Engineer: The target is a sensory transduction regulator from Oceanirhabdus.

Target sequence: MLENTRKFHAYVVENNIPMNISESLKGYKVFKVPEIQEFNCGARANILVMITDDDLQVEIYLLNLLTVGEGKDKTAIYDYINRLNTQYPLSTFFENEGKINIRCTIPFNNNFDSKIIIDMINYLRQTVDEEYGRLRHLC

Starting nanobody: QVQLQESGGGLVQAGGSLRLSCAASGNFNSSYPMGWYRQAPGKEREFVAGIWGDDTHYADSVKGRFTISRDNAKNTVYLQMNSLKPEDTAVYYCAAENAQVFQYYWGQGTQVTVSS

The two are predicted to dock like this:
Amino acid sequence: MLENTRKFHAYVVENNIPMNISESLKGYKVFKVPEIQEFNCGARANILVMITDDDLQVEIYLLNLLTVGEGKDKTAIYDYINRLNTQYPLSTFFENEGKINIRCTIPFNNNFDSKIIIDMINYLRQTVDEEYGRLRHLC
Amino acid sequence: QVQLQESGGGLVQAGGSLRLSCAASGNFNSSYPMGWYRQAPGKEREFVAGIWGDDTHYADSVKGRFTISRDNAKNTVYLQMNSLKPEDTAVYYCAAENAQVFQYYWGQGTQVTVSS
Repeated sequence: MLENTRKFHAYVVENNIPMNISESLKGYKVFKVPEIQEFNCGARANILVMITDDDLQVEIYLLNLLTVGEGKDKTAIYDYINRLNTQYPLSTFFENEGKINIRCTIPFNNNFDSKIIIDMINYLRQTVDEEYGRLRHLC
Repeated sequence: QVQLQESGGGLVQAGGSLRLSCAASGNFNSSYPMGWYRQAPGKEREFVAGIWGDDTHYADSVKGRFTISRDNAKNTVYLQMNSLKPEDTAVYYCAAENAQVFQYYWGQGTQVTVSS
């Protein structure tokens, strides 16, 4: 286990943050919150933290926030997502195979800090809480 | 849609060997990471081995015993399983990953049973 991966593992254990640890097909270490998380706005998502195999980047995903309904105007959805991504510079909303997701990528060269990862999860949750209602109407 | 078809499972005695194959078809990109997961009864599905380009990686429990390889001309991934143990008994699932997100395509699985 690489150094930053080991630090994050120790952090979540010491702080009683429940996460299951696995590997991706790309060799990334994957920390997954085992229960689907429910937000104040009513959204539900899987939360994943991935650490790249070179230990230099962390990718944080909140997956499957919304499903795009059949016959919905994808152009309007993409236009709104583009505006969100300019408004929230620390996150990326994206559509993939009919699902709306949000992610954040954090590069680390030195000075890895597990708390920043948790803080960014909370930032993504707050962003979802603010924008979910409008996104839901489009989907 | 990507379609994945496993073959090569079966019953084998401890210490024996099996080779699993997974053929990919449909709207498949040969640059996708591919590999194998397994699920024993009453347990969560767990990572076994992955291949992405020339890079291979393995779960600690199978290192030195299992070898993953890929034939890009046939869009097929192989898992050579040697020195099999009863704890390797599981349904083995072929998987391919959309490289941009944590989103997987799955085969239907093939049963591997290792008797003592």

All structures and binding effects discussed here are computed predictions, not measurements.

Does A99M+V101L+Y105H in the binder leave binding unchanged?

Analyst: No, predicted binding goes down. In CDR3, V101 rests against target F94 and N96, whereas the longer leucine finds no lasting contact. Binder positions 103 and 105 also lose their hydrogen bonds to target E97, and M99 adds little. The starting nanobody remains the template.

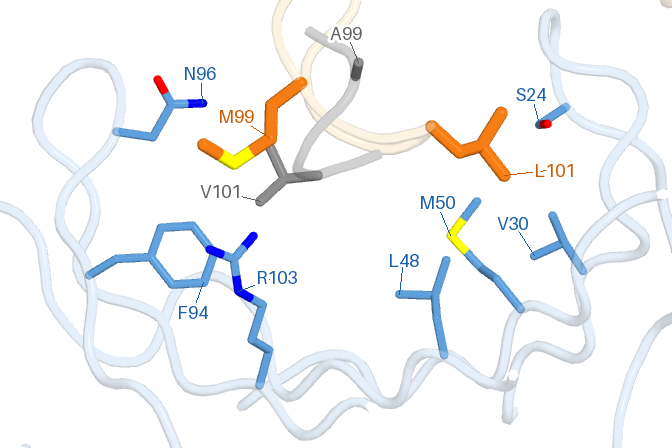
V101L and A99M near target F94, N96 and R103, with the old binder overlaid on the new pose, old side chains gray, new ones orange and target residues blue. These views use one predicted model apiece and draw its polar contacts as dashes; the text follows the consensus of the predictions, so the two can differ.

Engineer: What does P33L+G35R+Y58L do to the binder's affinity for the target?

Analyst: It lowers predicted affinity sharply. In the template, P33 lies against target L25 and K26, while G35 and Y58 graze target L25 and E23, respectively. The variant has no reliable pose, so I can only infer that arginine may crowd the space glycine leaves beside target L25.

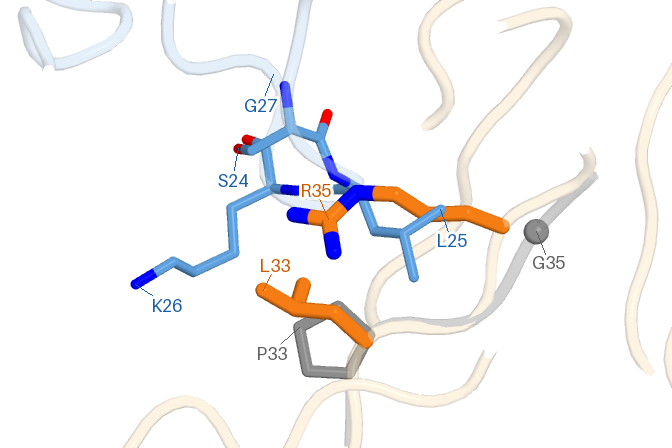
G35R and P33L overlaid on the template's pose, near target S24 through G27.

Engineer: Does G35Y+E97H make this binder stickier to the target?

Analyst: No, it is predicted to be far less sticky. Binder E97 hydrogen-bonds to the backbone of target L25 and forms a salt bridge with target K26. Histidine removes that negative charge, and tyrosine adds bulk at 35. Either could hurt, but this design cannot be placed with confidence.

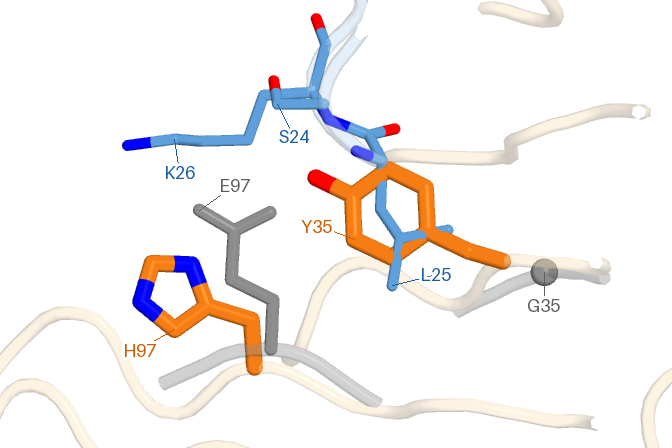
E97H and G35Y overlaid on the template's pose, near target S24, L25 and K26.

Engineer: Does W52H+F102H leave binding unchanged?

Analyst: No, predicted binding goes up, and this becomes the template. H52 sits against target K26 as tryptophan does, while H102 keeps target V30, L48 and M50 and adds S24. Binder Y32 gains a hydrogen bond to target E97, and binder N98 and Q100 gain bonds to target N96. These may outweigh the loss of the salt bridge to target K26 and of binder Q103's bond to target E97. Neither substitution can be credited alone.

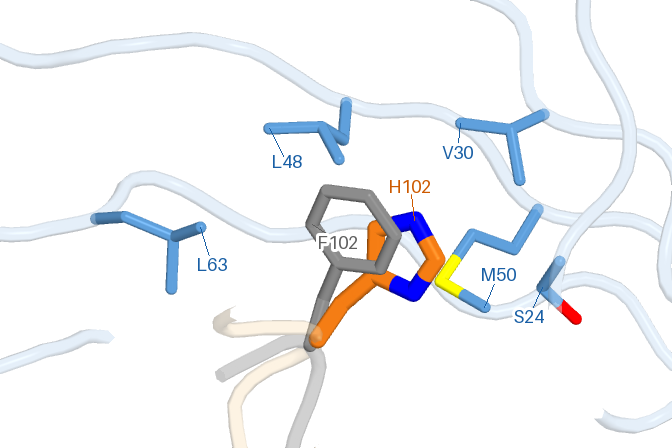
F102H among target S24, V30, L48 and M50.

Engineer: What does G35I+H57Q+E97D do to affinity?

Analyst: Predicted affinity falls steeply. The template's H57 and E97 hydrogen-bond to the target backbone at K26 and L25, respectively. With no trustworthy pose for the variant, the reasons are tentative: aspartate may be too short to reach, and branched isoleucine may crowd target L25.

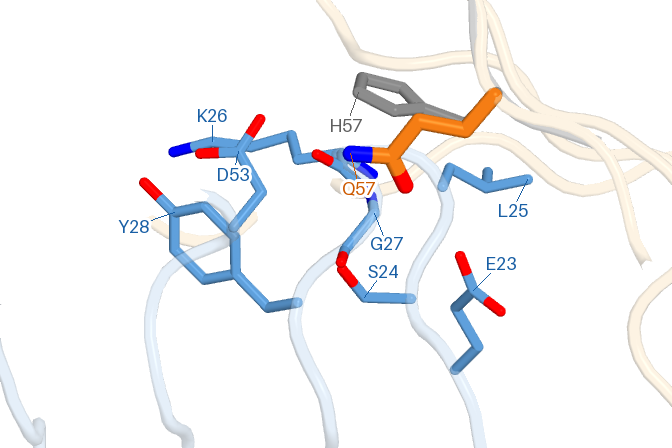
H57Q overlaid on the template's pose, near target L25, K26 and G27.

Engineer: Does G35N+A99V make the binder stickier?

Analyst: No, much less sticky in the prediction. The template's A99 touches target K26, but the variant's contacts are uncertain. Arginine, tyrosine, isoleucine and asparagine at 35 all accompany loss of a dependable pose. Their differing chemistry suggests a lack of room, though each comes with other substitutions.

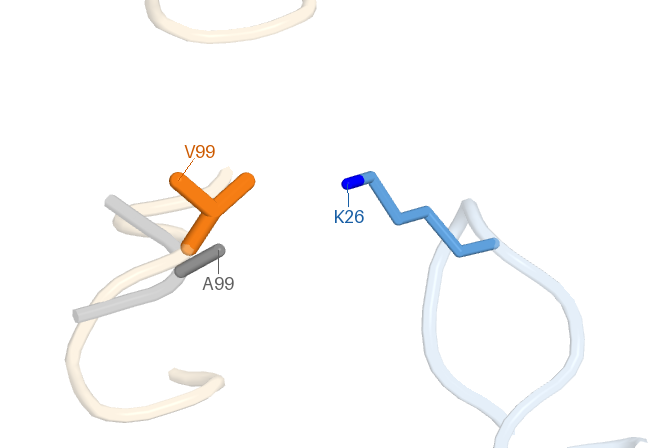
A99V beside target K26.

Engineer: Does H57T+V101Y leave binding unchanged?

Analyst: No, computed binding goes down. The short T57 loses histidine's hydrogen bond to the target K26 backbone and only skims the surface. Y101 keeps target F94 and N96 but loses L63. Binder Y32 and N98 also give up hydrogen bonds, which new CDR3 contacts apparently do not offset.

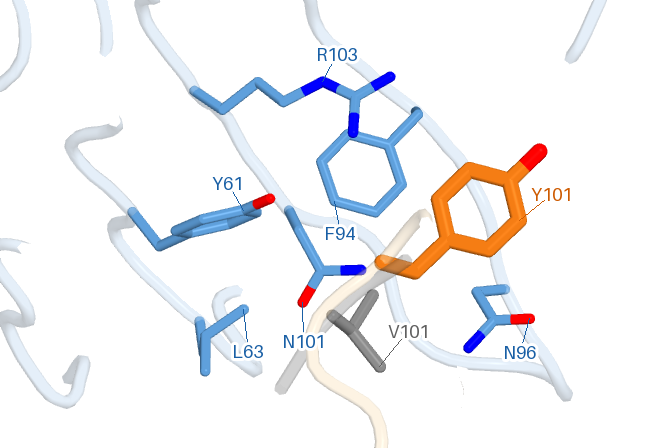
V101Y near target L63, F94 and N96.

Engineer: What does Q100H+Y104L do to affinity?

Analyst: Nothing meaningful; predicted affinity holds steady, and the template stays. H100 trades a hydrogen bond to target N96 for packing there and a backbone hydrogen bond to target Y61. L104 still rests on target L25 without tyrosine's hydrogen bond, suggesting that bond is dispensable or compensated.

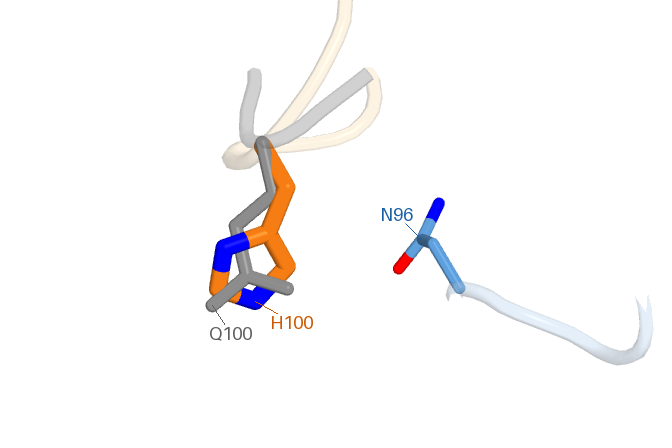
Q100H beside target N96.

Engineer: Does P33A+H57Y+A99V make the binder stickier?

Analyst: Yes, it is predicted to be stickier and becomes the template. A33 keeps target L25 but releases K26. Y57 and V99 both lie against that lysine, although position 57 loses its hydrogen bond. Binder Y37 takes over from Y104 in bonding to the target L25 backbone, and H102 exchanges target S24 and V30 for packing and a hydrogen bond at Y61. The gain may come from this overall adjustment. Since V99 is tolerated here, G35N looks the likelier problem in their earlier pairing.

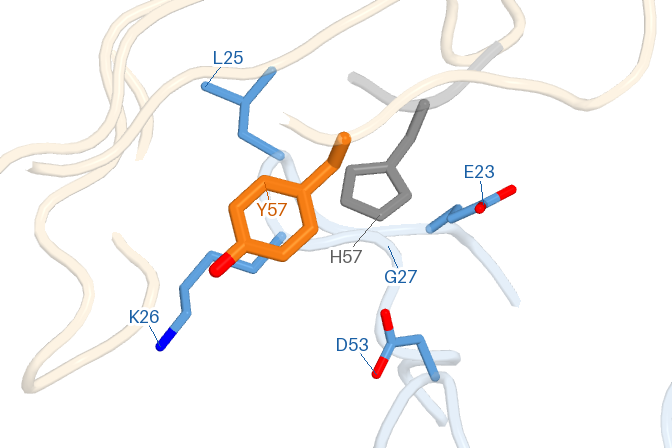
H57Y near target L25, K26 and G27.

Engineer: Does Q100H+Y104P leave binding unchanged?

Analyst: No, modelled binding goes down. H100 loses glutamine's packing against target N96, P104 loses tyrosine's light contact with target E23 through L25, and binder H102 loses its bond to target Y61. Q100H appears harmless alongside leucine on the previous template, so I suspect that proline's restricted backbone distorts CDR3.

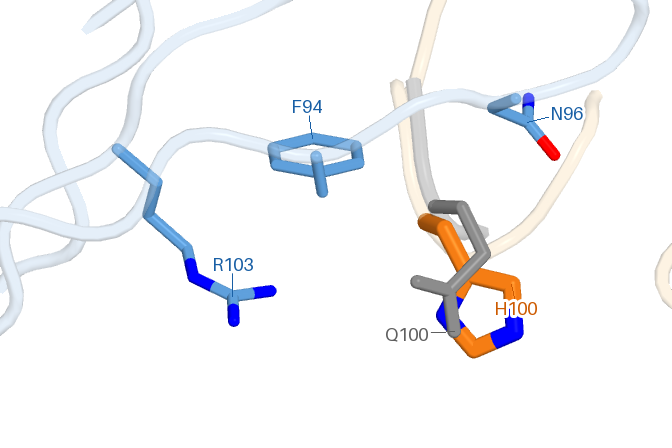
Q100H near target F94, N96 and R103.

Engineer: What does Y32K+Q100Y do to affinity?

Analyst: It lowers predicted affinity. K32 forms a salt bridge with target E97 in place of tyrosine's hydrogen bond and packing, while Y100 merely brushes target Y61, F94 and N96. An exposed charge pair competes with water and may not repay the close contacts lost at both positions.

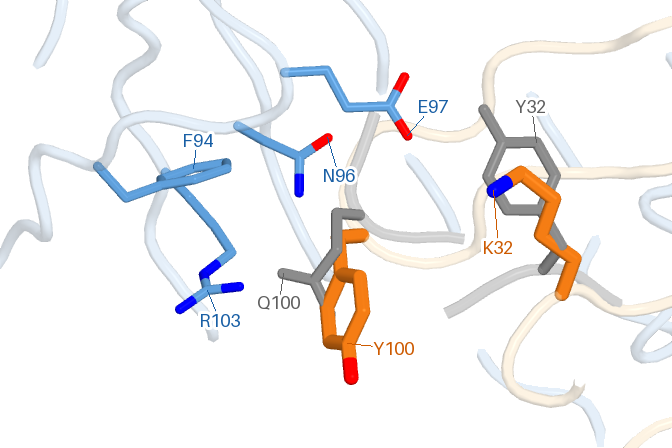
Q100Y and Y32K near target F94, N96 and E97.

Engineer: Does D54S+V101T make the binder stickier?

Analyst: No, it is predicted to be about equally sticky, so the template stays. Position 54 has no lasting contact either way. Threonine is shaped like valine but more polar, and keeps target N96 while losing L63 and F94. Binder Y104 regains packing and a hydrogen bond at target L25, which may compensate.

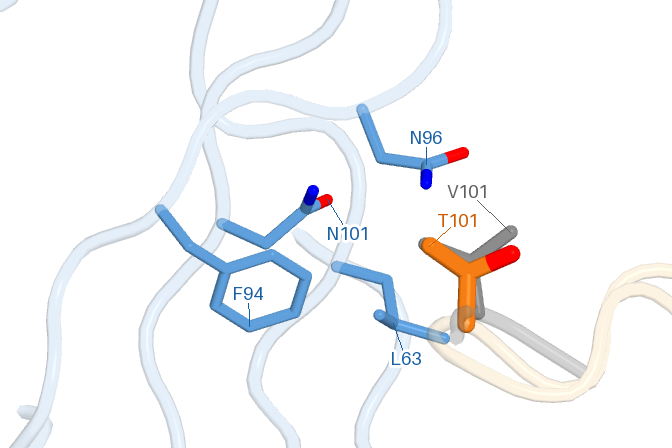
V101T near target L63, F94 and N96.

Engineer: Does N29D+Q100H+Y104P leave binding unchanged?

Analyst: No, predicted binding goes down. Again H100 gives up packing against target N96, and P104 has no stable contact. D29 loses a faint contact with target E97, and binder N98 loses its hydrogen bond there. Charge repulsion is possible, but the other two substitutions fare worse even without N29D.

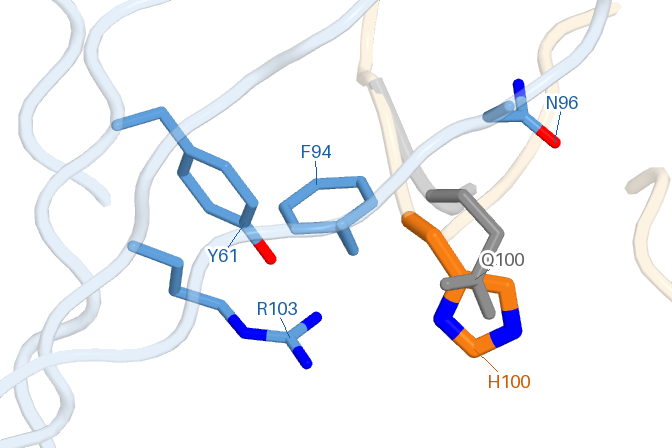
Q100H near target Y61, F94, N96 and R103.

Engineer: What does V101I+Y104K do to affinity?

Analyst: It lowers computed affinity. I101 retains valine's partners, target L63, F94 and N96, and K104, like tyrosine, only grazes the target around E23 and S24. The contacts do not explain this decline.

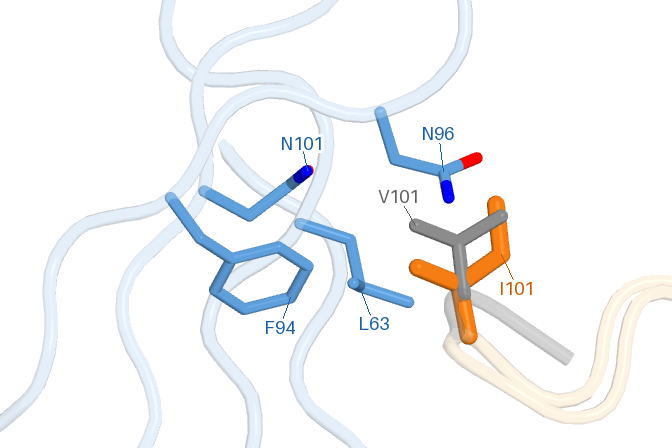
V101I near target L63, F94 and N96.

Engineer: Does Y32L+M34P make the binder stickier?

Analyst: No, it is expected to be far less sticky. L32 cannot make tyrosine's hydrogen bond to target E97. Position 34 hardly meets the target either way, yet binder Y37 loses both backbone bonds, to target E23 and L25, and binder F47 loses target E23. Proline may deform the strand leading to Y37.

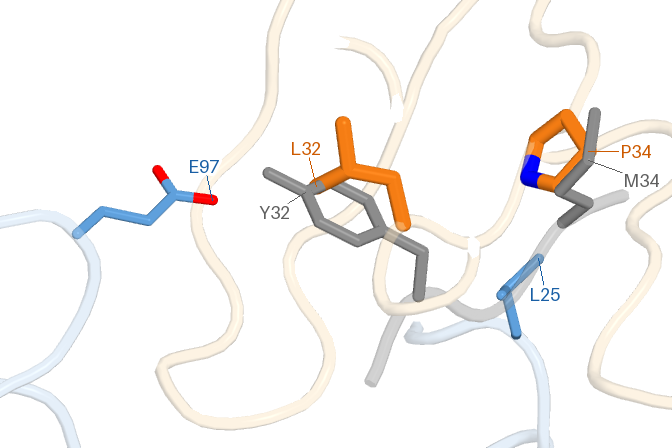
Y32L and M34P with target L25 and E97.

Engineer: Does G50W+V101L+Y104W leave binding unchanged?

Analyst: No, predicted binding drops greatly. W50 reaches target K26, and W104 spreads over target S22 through L25 and V30. However, L101 loses target L63, binder A33 loses target L25, and binder Y37 and F47 lose their hold on target E23. The large rings may win their contacts by displacing more useful ones.

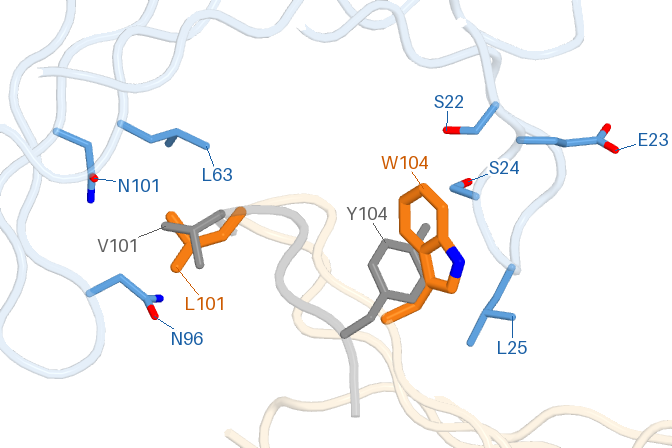
V101L and Y104W near target S22 through L25, L63 and N96.

Engineer: What does M34L+H102F do to affinity?

Analyst: It raises predicted affinity, and both substitutions are kept. F102 gives up histidine's hydrogen bond to target Y61 but contacts target S24 and V30 as well as L48, M50 and Y61. A nonpolar ring plausibly suits this largely hydrophobic patch. L34, like methionine, only brushes target L25, but could help indirectly. Binder F47 also gains target G27, and binder E97 gains target S24.

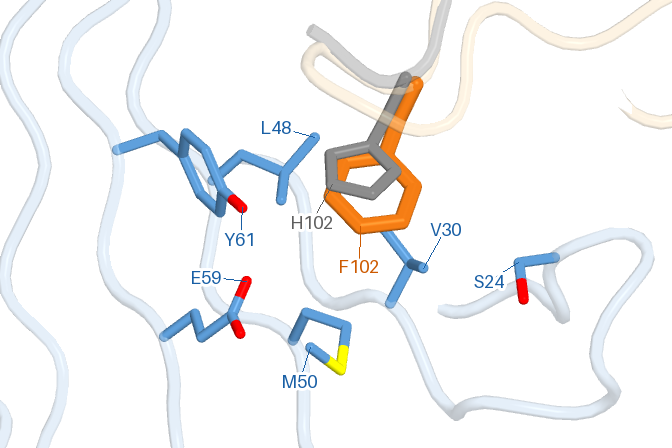
H102F among target S24, V30, L48, M50 and Y61.

Engineer: Which design is best overall?

Analyst: This one, carrying P33A+M34L+W52H+H57Y+A99V, with position 102 back at its original phenylalanine. It is predicted to bind far better than the start, with a confidently modelled interface.

Final sequence: QVQLQESGGGLVQAGGSLRLSCAASGNFNSSYALGWYRQAPGKEREFVAGIHGDDTYYADSVKGRFTISRDNAKNTVYLQMNSLKPEDTAVYYCAAENVQVFQYYWGQGTQVTVSS

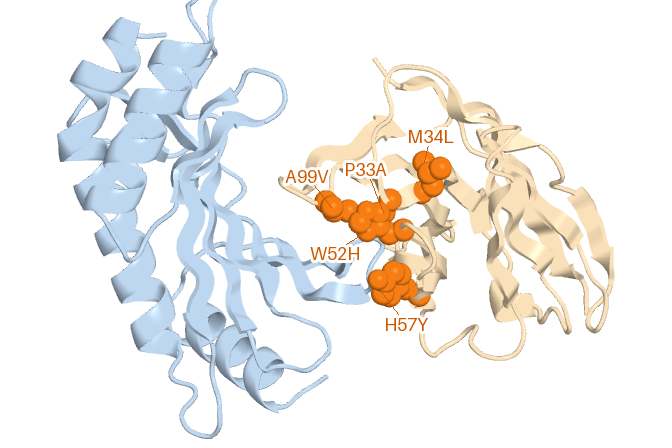
The final complex, with the target pale blue, the binder pale orange and side chains that differ from the start as orange spheres.

Engineer: What does this target want from a binder?

Analyst: The predictions favor a close fit around target E23 through G27. Binder A33, Y37, F47 and E97 surround target L25, with the Y37 hydroxyl and the E97 residue hydrogen-bonding to the target backbone. Aromatic Y57 lies against target K26, where a salt bridge appears unnecessary.

On the target's strands, they favor a nonpolar ring at binder 102 against target V30, L48, M50 and Y61, and a compact valine at 101 against target L63, F94 and N96, with threonine tolerated. Binder Y32 supplies a hydrogen bond to target E97, and binder N98 and Q100, both amides, bond to target N96.

They favor keeping glycine at binder 35 and avoiding proline at 34 or 104, larger residues at 101, and paired tryptophans at 50 and 104. Because the substitutions come in combinations, each of these preferences is an inference.